Scientist: This site on signal recognition particle 9 kDa protein mixes aromatic side chains with charged and polar ones, across helix and strand. How can a nanobody cover the oily parts without leaving polar groups buried and unpaired?

The target sequence is: MYIEDWDEFYDKSEQLYRTDPKRTRFSFKFRHVEGKVVLKVTNDTVNLKFQTDKENDFKRIDQINSLFFRLTTEQ

The starting nanobody is: EVQLLESGGGLVQPGGSLRLSCAASGRTSSIIPTGWFRQAPGKGREFVATISWILGSTYYGDSVKGRFTISRDNSKNTAYLQMNSLRAEDTAVYYCAARVAITRDDGEYGPEKYWGQGTQVTVSS

Here is the predicted structure of the unmutated complex.
């Protein structure tokens, strides 16, 4: 499921982890021809996706990575 | 086999400082330290600090913000945690965490894959 709004994607990704921490993880893929990055957060049943633009791609990758560091290292 | 080695722990008086280091050792240097968490006796794990992968943005747990500073030396594949103004409540085993370095255009980047054995920090008079 593609989510168009960053804040919604971030919040739903956190919610998915808190509901199913054992299986929830993130990944990303560069689409070099389009100059875009697709972020994915999934637990194998739910698939959340967000497509960045070139202006924000590193920022968004860093934001989701830091979110998951915090989530996985807290109780 | 890859190991994370935390160092720099010890006994310190309140108000003192310590600097923790985390370095990857073993057959590969593709493992990058990304942050720290701690666990005090009788408590769950507490997030301490992380440094973001690409832009180097730093994030801190509320209990340590303003007192602790995370940094990374990419040439040494080492992360550091400078701990200032230490308090009794900072007493804990401190763990660093690491992940596999980004080497491809795409990949799966889940929870930090490698954790060290921890280093004890004790803040007491």
């Amino acid at each position: 499921m593609y989510i168009e709004d960053w804040d919604e994607f971030y919040d739903k990704s956190e919610q998915l982890y808190r509901t199913d921490p054992k299986r929830t993880r993130f990944s990303f893929k560069f689409r070099h021809v389009e100059g875009k990055v697709v972020l994915k957060v999934t637990n194998d049943t739910v698939n959340l996706k967000f497509q960045t633009d070139k202006e924000n791609d590193f920022k968004r990758i860093d934001q989701i990575n830091s979110l998951f560091f915090r989530l996985t290292t807290e109780q | 086999e890859v190991q994370l080695l935390e160092s720099g722990g010890g006994l310190v008086q309140p108000g003192g400082s310590l600097r923790l280091s985390c370095a990857a050792s073993g057959r590969t240097s593709s493992i990058i330290p990304t942050g720290w968490f701690r666990q005090a006796p009788g408590k769950g794990r507490e997030f301490v600090a992380t440094i973001s992968w690409i832009l180097g943005s730093t994030y801190y747990g509320d209990s340590v913000k303003g007192r602790f500073t995370i940094s990374r030396d990419n040439s040494k594949n080492t992360a550091y945690l400078q701990m200032n103004s230490l308090r009794a409540e900072d007493t804990a085993v401190y763990y660093c965490a690491a992940r596999v370095a980004i080497t491809r255009d795409d990949g799966e980047y889940g929870p930090e894959k490698y954790w060290g054995q921890g280093t004890q920090v004790t803040v007491s008079s």

Colleague: We can follow replacements in the nanobody, comparing each step with the working design, the best so far. All structures and outcomes here are model predictions, not experimental measurements. Numbering runs sequentially along each chain, with no antibody scheme.

Scientist: What happens with W to K at position 53 and D to W at position 106?

Colleague: In CDR2, W53 hydrogen-bonds through its backbone to target D62, and in CDR3, D106 rests against target K29. The pair is predicted to weaken binding, and no reliable pose emerges. Losing an acid beside a lysine may hurt, but the two effects cannot be separated.

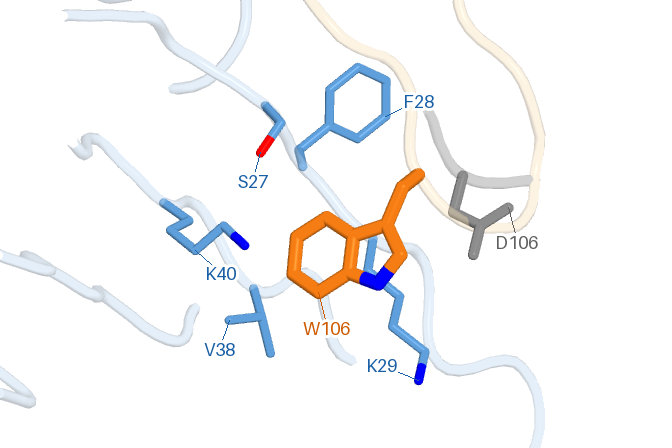
D to W at position 106 near target S27, F28, K29 and K40, with the old side chain gray, the new one orange and target residues blue. Only one of the repeated predictions is pictured each time, with dashes for its possible hydrogen bonds; the text goes by what most predictions agree on, which may be fewer bonds.

Scientist: And G to N at position 35 with E to Q at position 112?

Colleague: G35 grazes target F69, and E112 packs against the same ring. Computed binding goes down. The nanobody's placement becomes uncertain, so its new contacts cannot be read.

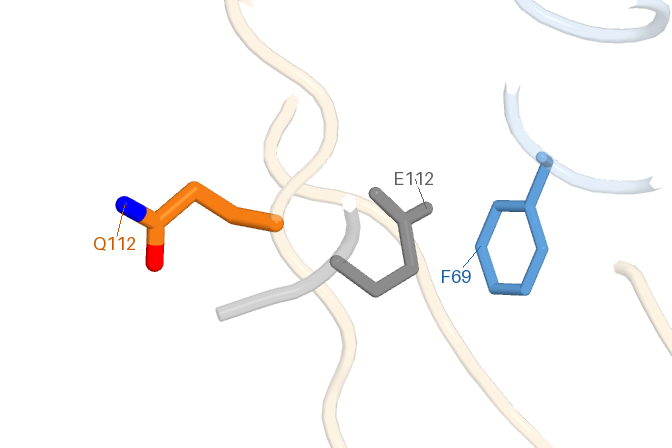
E to Q at position 112, beside target F69.

Scientist: What about G to S at position 35 alone?

Colleague: From that same glancing contact with target F69, predicted affinity is lower, again without a trustworthy pose. Since serine and asparagine both appear in weaker designs, this position may have little room for a side chain.

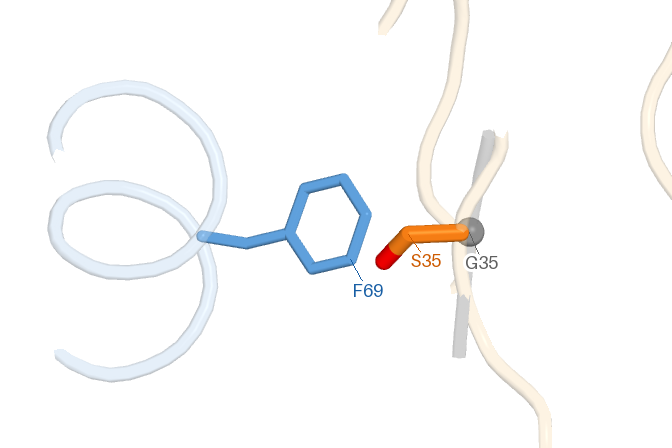
G to S at position 35 near target F69, with the variant laid onto the earlier design's pose.

Scientist: Next is Y to E at position 59 with D to S at position 105.

Colleague: Binder Y59 lies against target S66, while D105 pairs its backbone with target F30 and hydrogen-bonds to target H32. Computed binding is about the same. E59 forms a salt bridge with target R70, S105 only brushes F30, and binder R104 picks up target F30 and D57. The gains and losses plausibly cancel.

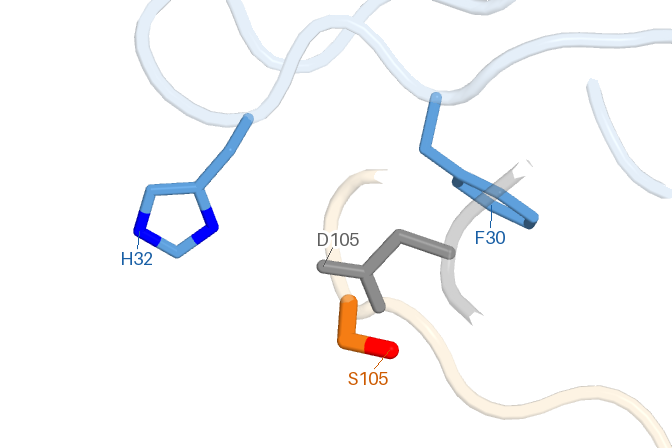
D to S at position 105, near target F30 and H32.

Scientist: How does L to N at position 55 fare?

Colleague: L55 packs against target F58, K59 and D62, and its backbone hydrogen-bonds to D62. The replacement is predicted to destabilize the complex, leaving no dependable pose. A polar amide is probably a poor cover for the F58 ring.

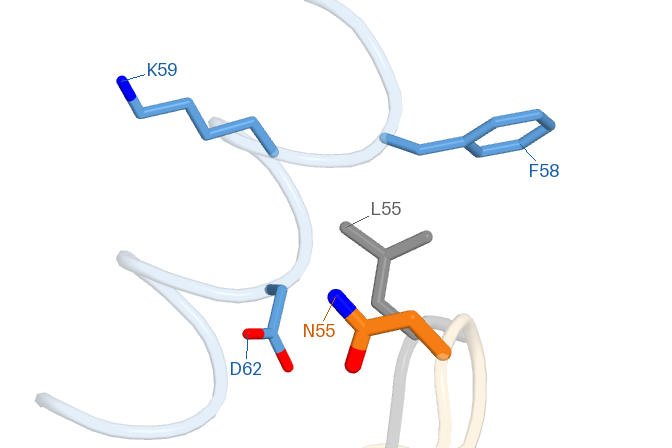
L to N at position 55, near target F58, K59 and D62.

Scientist: And T to L at position 34, in CDR1?

Colleague: T34 makes only a faint contact with target F69. Predicted affinity is essentially unchanged. L34 finds no lasting partner, so the extra bulk seems to go unused. Elsewhere, binder K113 gains target T72 while binder D105 loses target H32.

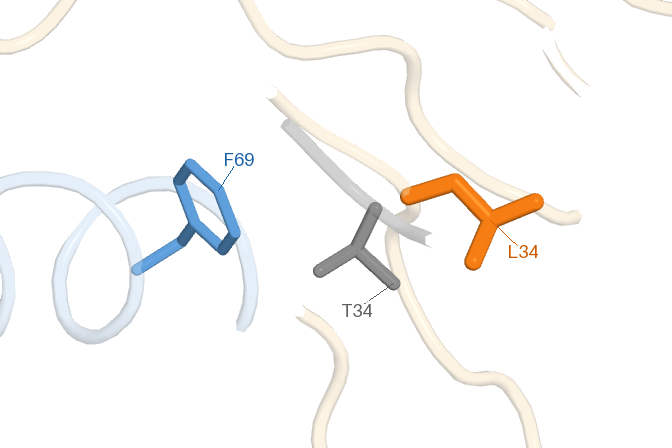
T to L at position 34, near target F69.

Scientist: Take G to L at position 107 with E to N at position 112.

Colleague: G107 forms a backbone hydrogen bond with the target's strand at F28, and E112 sits against target F69. Computed binding goes down, and the pose is unresolved. Glycine may allow a loop shape that leucine resists, though either replacement could be responsible.

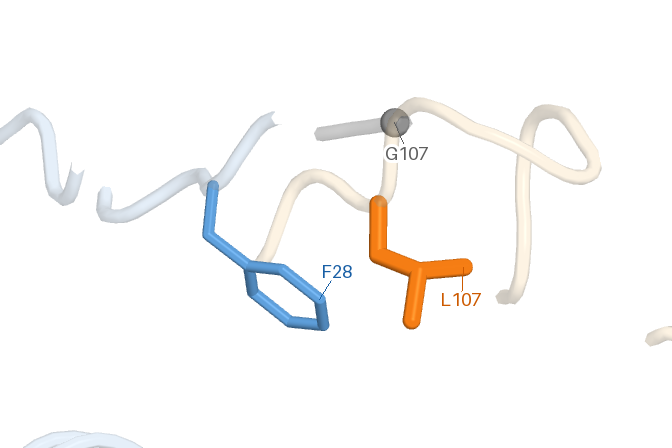
G to L at position 107, near target F28.

Scientist: What does P to L at position 33 do?

Colleague: P33 has no consistent contact with the target. This replacement is predicted to strengthen binding, and it enters the working design. L33 packs against target N65, S66 and F69, probably supplying nonpolar cover that proline cannot reach far enough to give. Binder T50 and S57 also gain hydrogen bonds to target S66 and D62, respectively, although binder I54 loses its hold on target I61 and D62.

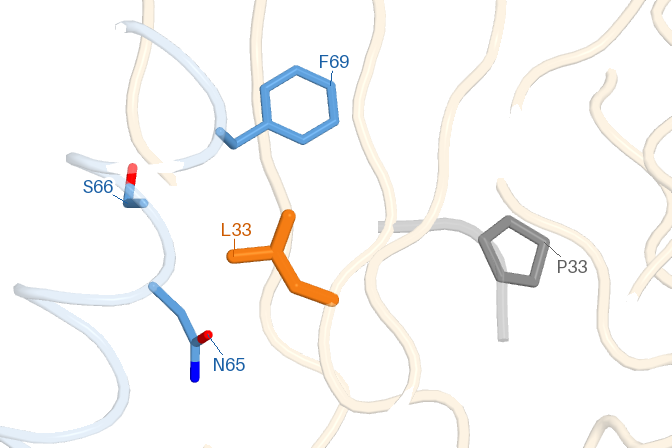
P to L at position 33 near target N65, S66 and F69, with the old binder laid onto the new pose.

Scientist: Now T to F at position 50 with S to N at position 52?

Colleague: T50 hydrogen-bonds to target S66 and packs on target F69, while S52 hydrogen-bonds to target D62. Predicted affinity is far lower, with no credible pose. Two small hydroxyl-bearing residues give way to larger ones, which may crowd the helix and break those bonds.

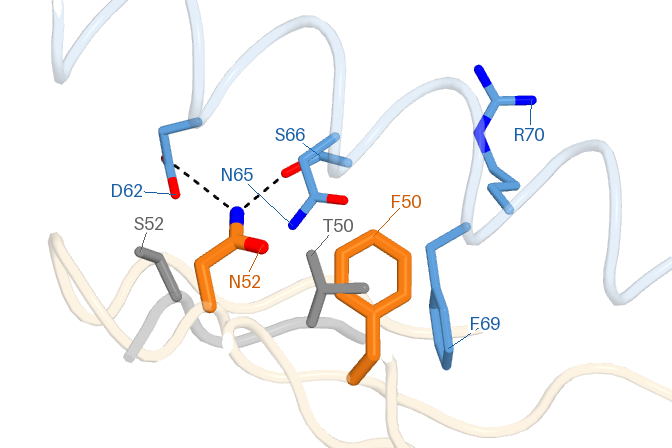
T to F at position 50 and S to N at position 52, near target D62, N65, S66, F69 and R70.

Scientist: What about K to I at position 113?

Colleague: In the working design, K113 packs against target T72 and hydrogen-bonds to it. The replacement is predicted to weaken binding. I113 hardly reaches T72, and although binder W115 gains target T73, binder L33 and T50 lose target S66. Lysine's length and polar tip likely suit this edge better.

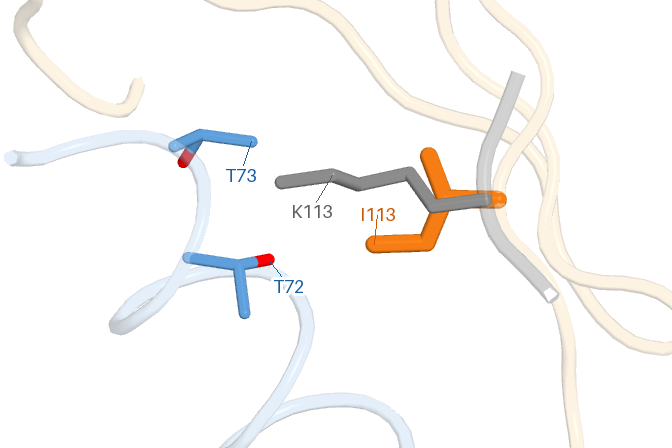
K to I at position 113, near target T72 and T73.

Scientist: And L to K at position 55?

Colleague: L55 now lies against target F58 and D62. Computed binding goes down. K55 keeps F58 but forms no salt bridge with D62, and binder S57 loses its packing there. Together with the asparagine result, that suggests a preference for a nonpolar side chain.

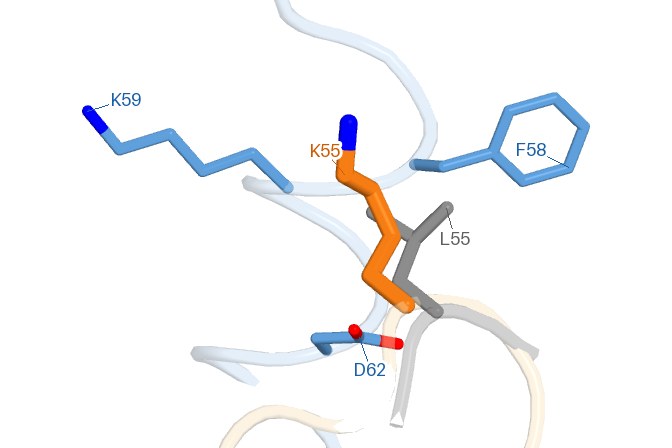
L to K at position 55, near target F58, K59 and D62.

Scientist: Consider I to R at position 54 with S to T at position 57.

Colleague: I54 packs on target F58, and S57 packs on and hydrogen-bonds to target D62. Predicted affinity is higher, so both replacements carry forward. R54 stays against F58, while T57 only skims D62. Binder I32 and P111 gain target F28, and binder R99 packs on target N65. The benefit may come from this wider settling, and neither replacement can be credited alone.

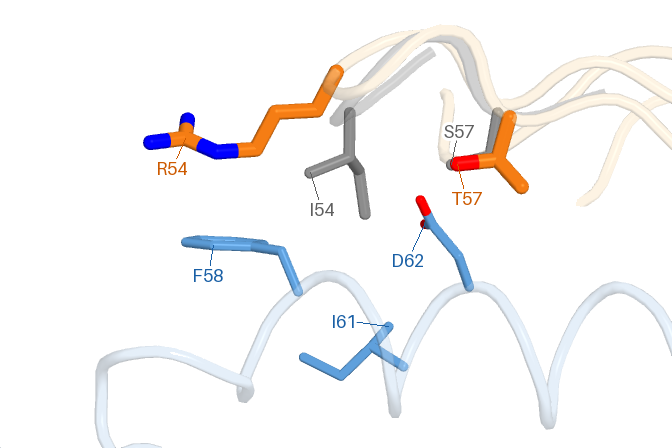
I to R at position 54 and S to T at position 57, near target F58, I61 and D62.

Scientist: What follows from P to I at position 111?

Colleague: P111 rests against target F26 and F28. Computed binding goes up sharply, and isoleucine joins the working design. I111 keeps only F26, but binder A101 takes up F28, binder I32 moves from F28 to target I61, and binder F37 reaches target F69. Removing proline's constraint may let CDR3 fit the hydrophobic surface better, even though binder K113 loses its hydrogen bonds to target T72 and T73.

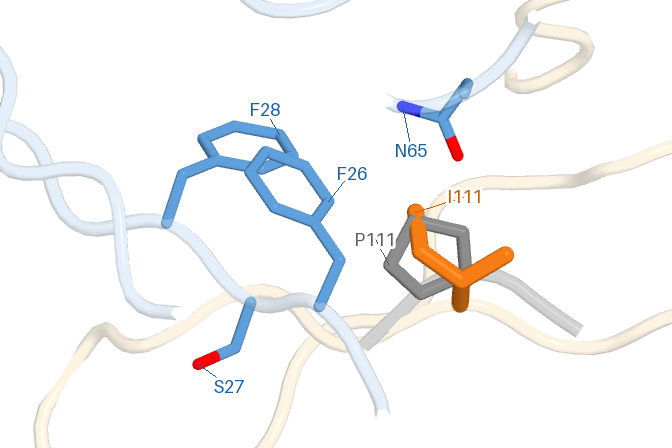
P to I at position 111, near target F26, S27, F28 and N65.

Scientist: How about A to T at position 97 with G to S at position 107?

Colleague: A97 packs on target F69, and G107 now lightly touches target F28 and K29. Together they are predicted to destabilize the complex. T97 retains F69 and S107 stays peripheral, but binder F37 loses F69 and binder D106 loses its backbone bond to K29. Either larger side chain could be nudging its neighbors aside.

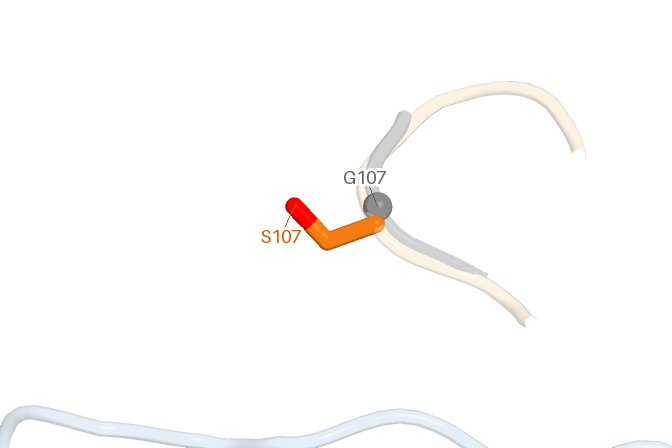
G to S at position 107, with no target residue close enough to be drawn.

Scientist: And S to T at position 52?

Colleague: S52 sits against target D62 and hydrogen-bonds to it. Predicted affinity holds about level, so serine stays. T52 makes the same contacts, with a few shifts elsewhere, which suggests that a small hydroxyl-bearing residue is enough.

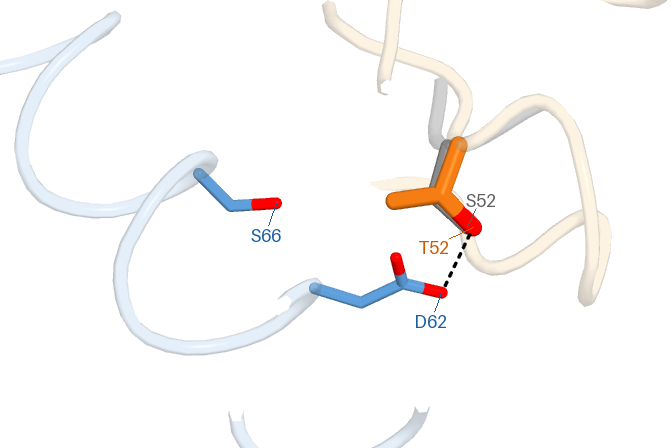
S to T at position 52, near target D62 and S66.

Scientist: What happens with L to G at position 33?

Colleague: L33 covers target N65, S66 and F69. This is predicted to weaken binding greatly. G33 scarcely meets N65 and F69, while binder I32 loses target I61 and binder F47 loses F69. With proline also faring worse, leucine's reach probably helps seat the residues around it.

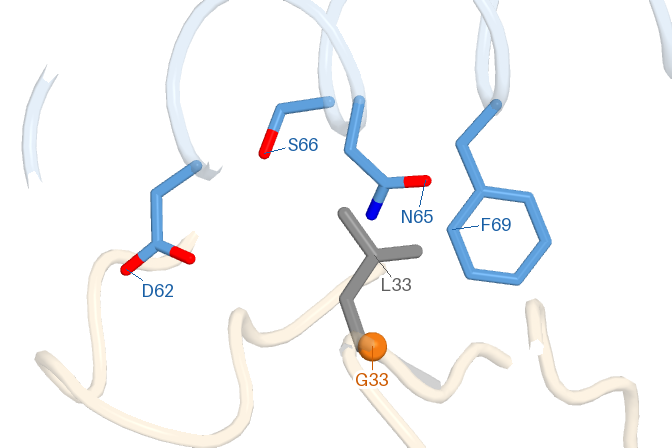
L to G at position 33, near target D62, N65, S66 and F69.

Scientist: And A to D at position 97 with D to S at position 106?

Colleague: A97 lies against target F69, and D106 bonds through its backbone to target K29. Computed binding goes down. D97 still meets F69, but S106 barely reaches K29, and binder F37 again loses F69. A carboxylate against an aromatic ring is likely unfavorable, though this pair does not isolate it.

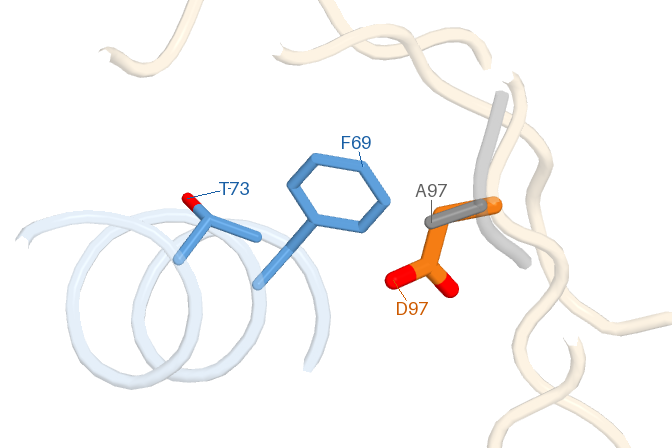
A to D at position 97, near target F69 and T73.

Scientist: Which design comes out best overall?

Colleague: The one with P to L at position 33, I to R at position 54, S to T at position 57 and P to I at position 111. Its predicted affinity is far higher than at the start, and its interface is confidently modelled.

The final sequence is: EVQLLESGGGLVQPGGSLRLSCAASGRTSSIILTGWFRQAPGKGREFVATISWRLGTTYYGDSVKGRFTISRDNSKNTAYLQMNSLRAEDTAVYYCAARVAITRDDGEYGIEKYWGQGTQVTVSS

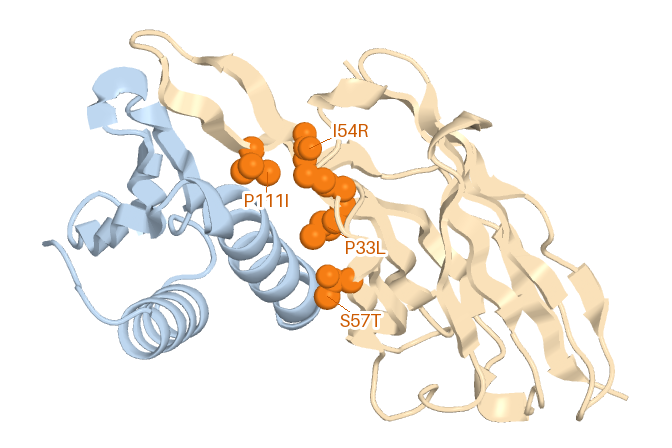
The whole final complex, with the target pale blue, the binder pale orange and side chains that differ from the start as orange spheres.

Scientist: So what does this target want from a binder?

Colleague: The predictions favor nonpolar cover for its phenylalanines. Target F69 is the hub, surrounded by binder L33, F37, F47, T50, A97 and R99. Target F58 takes binder R54 and L55, while on the strand, target F26 takes binder I111 and target F28 takes binder A101 and Y109. The clearest preferences are leucine at binder positions 33 and 55, and isoleucine over proline at 111.

Polar partners complete the interface: binder serine or threonine at 52 for target D62, binder R99 for target N65, binder E108 for target S27 and K40, and CDR3 backbone bonds to target F28 and K29.

On the binder, the predictions argue against a side chain at 35, glycine at 33, polar residues at 55 and isoleucine at 113. They also caution against enlarging 50, 97 or 107 and against replacing D106 or E112, though that evidence comes only from paired replacements.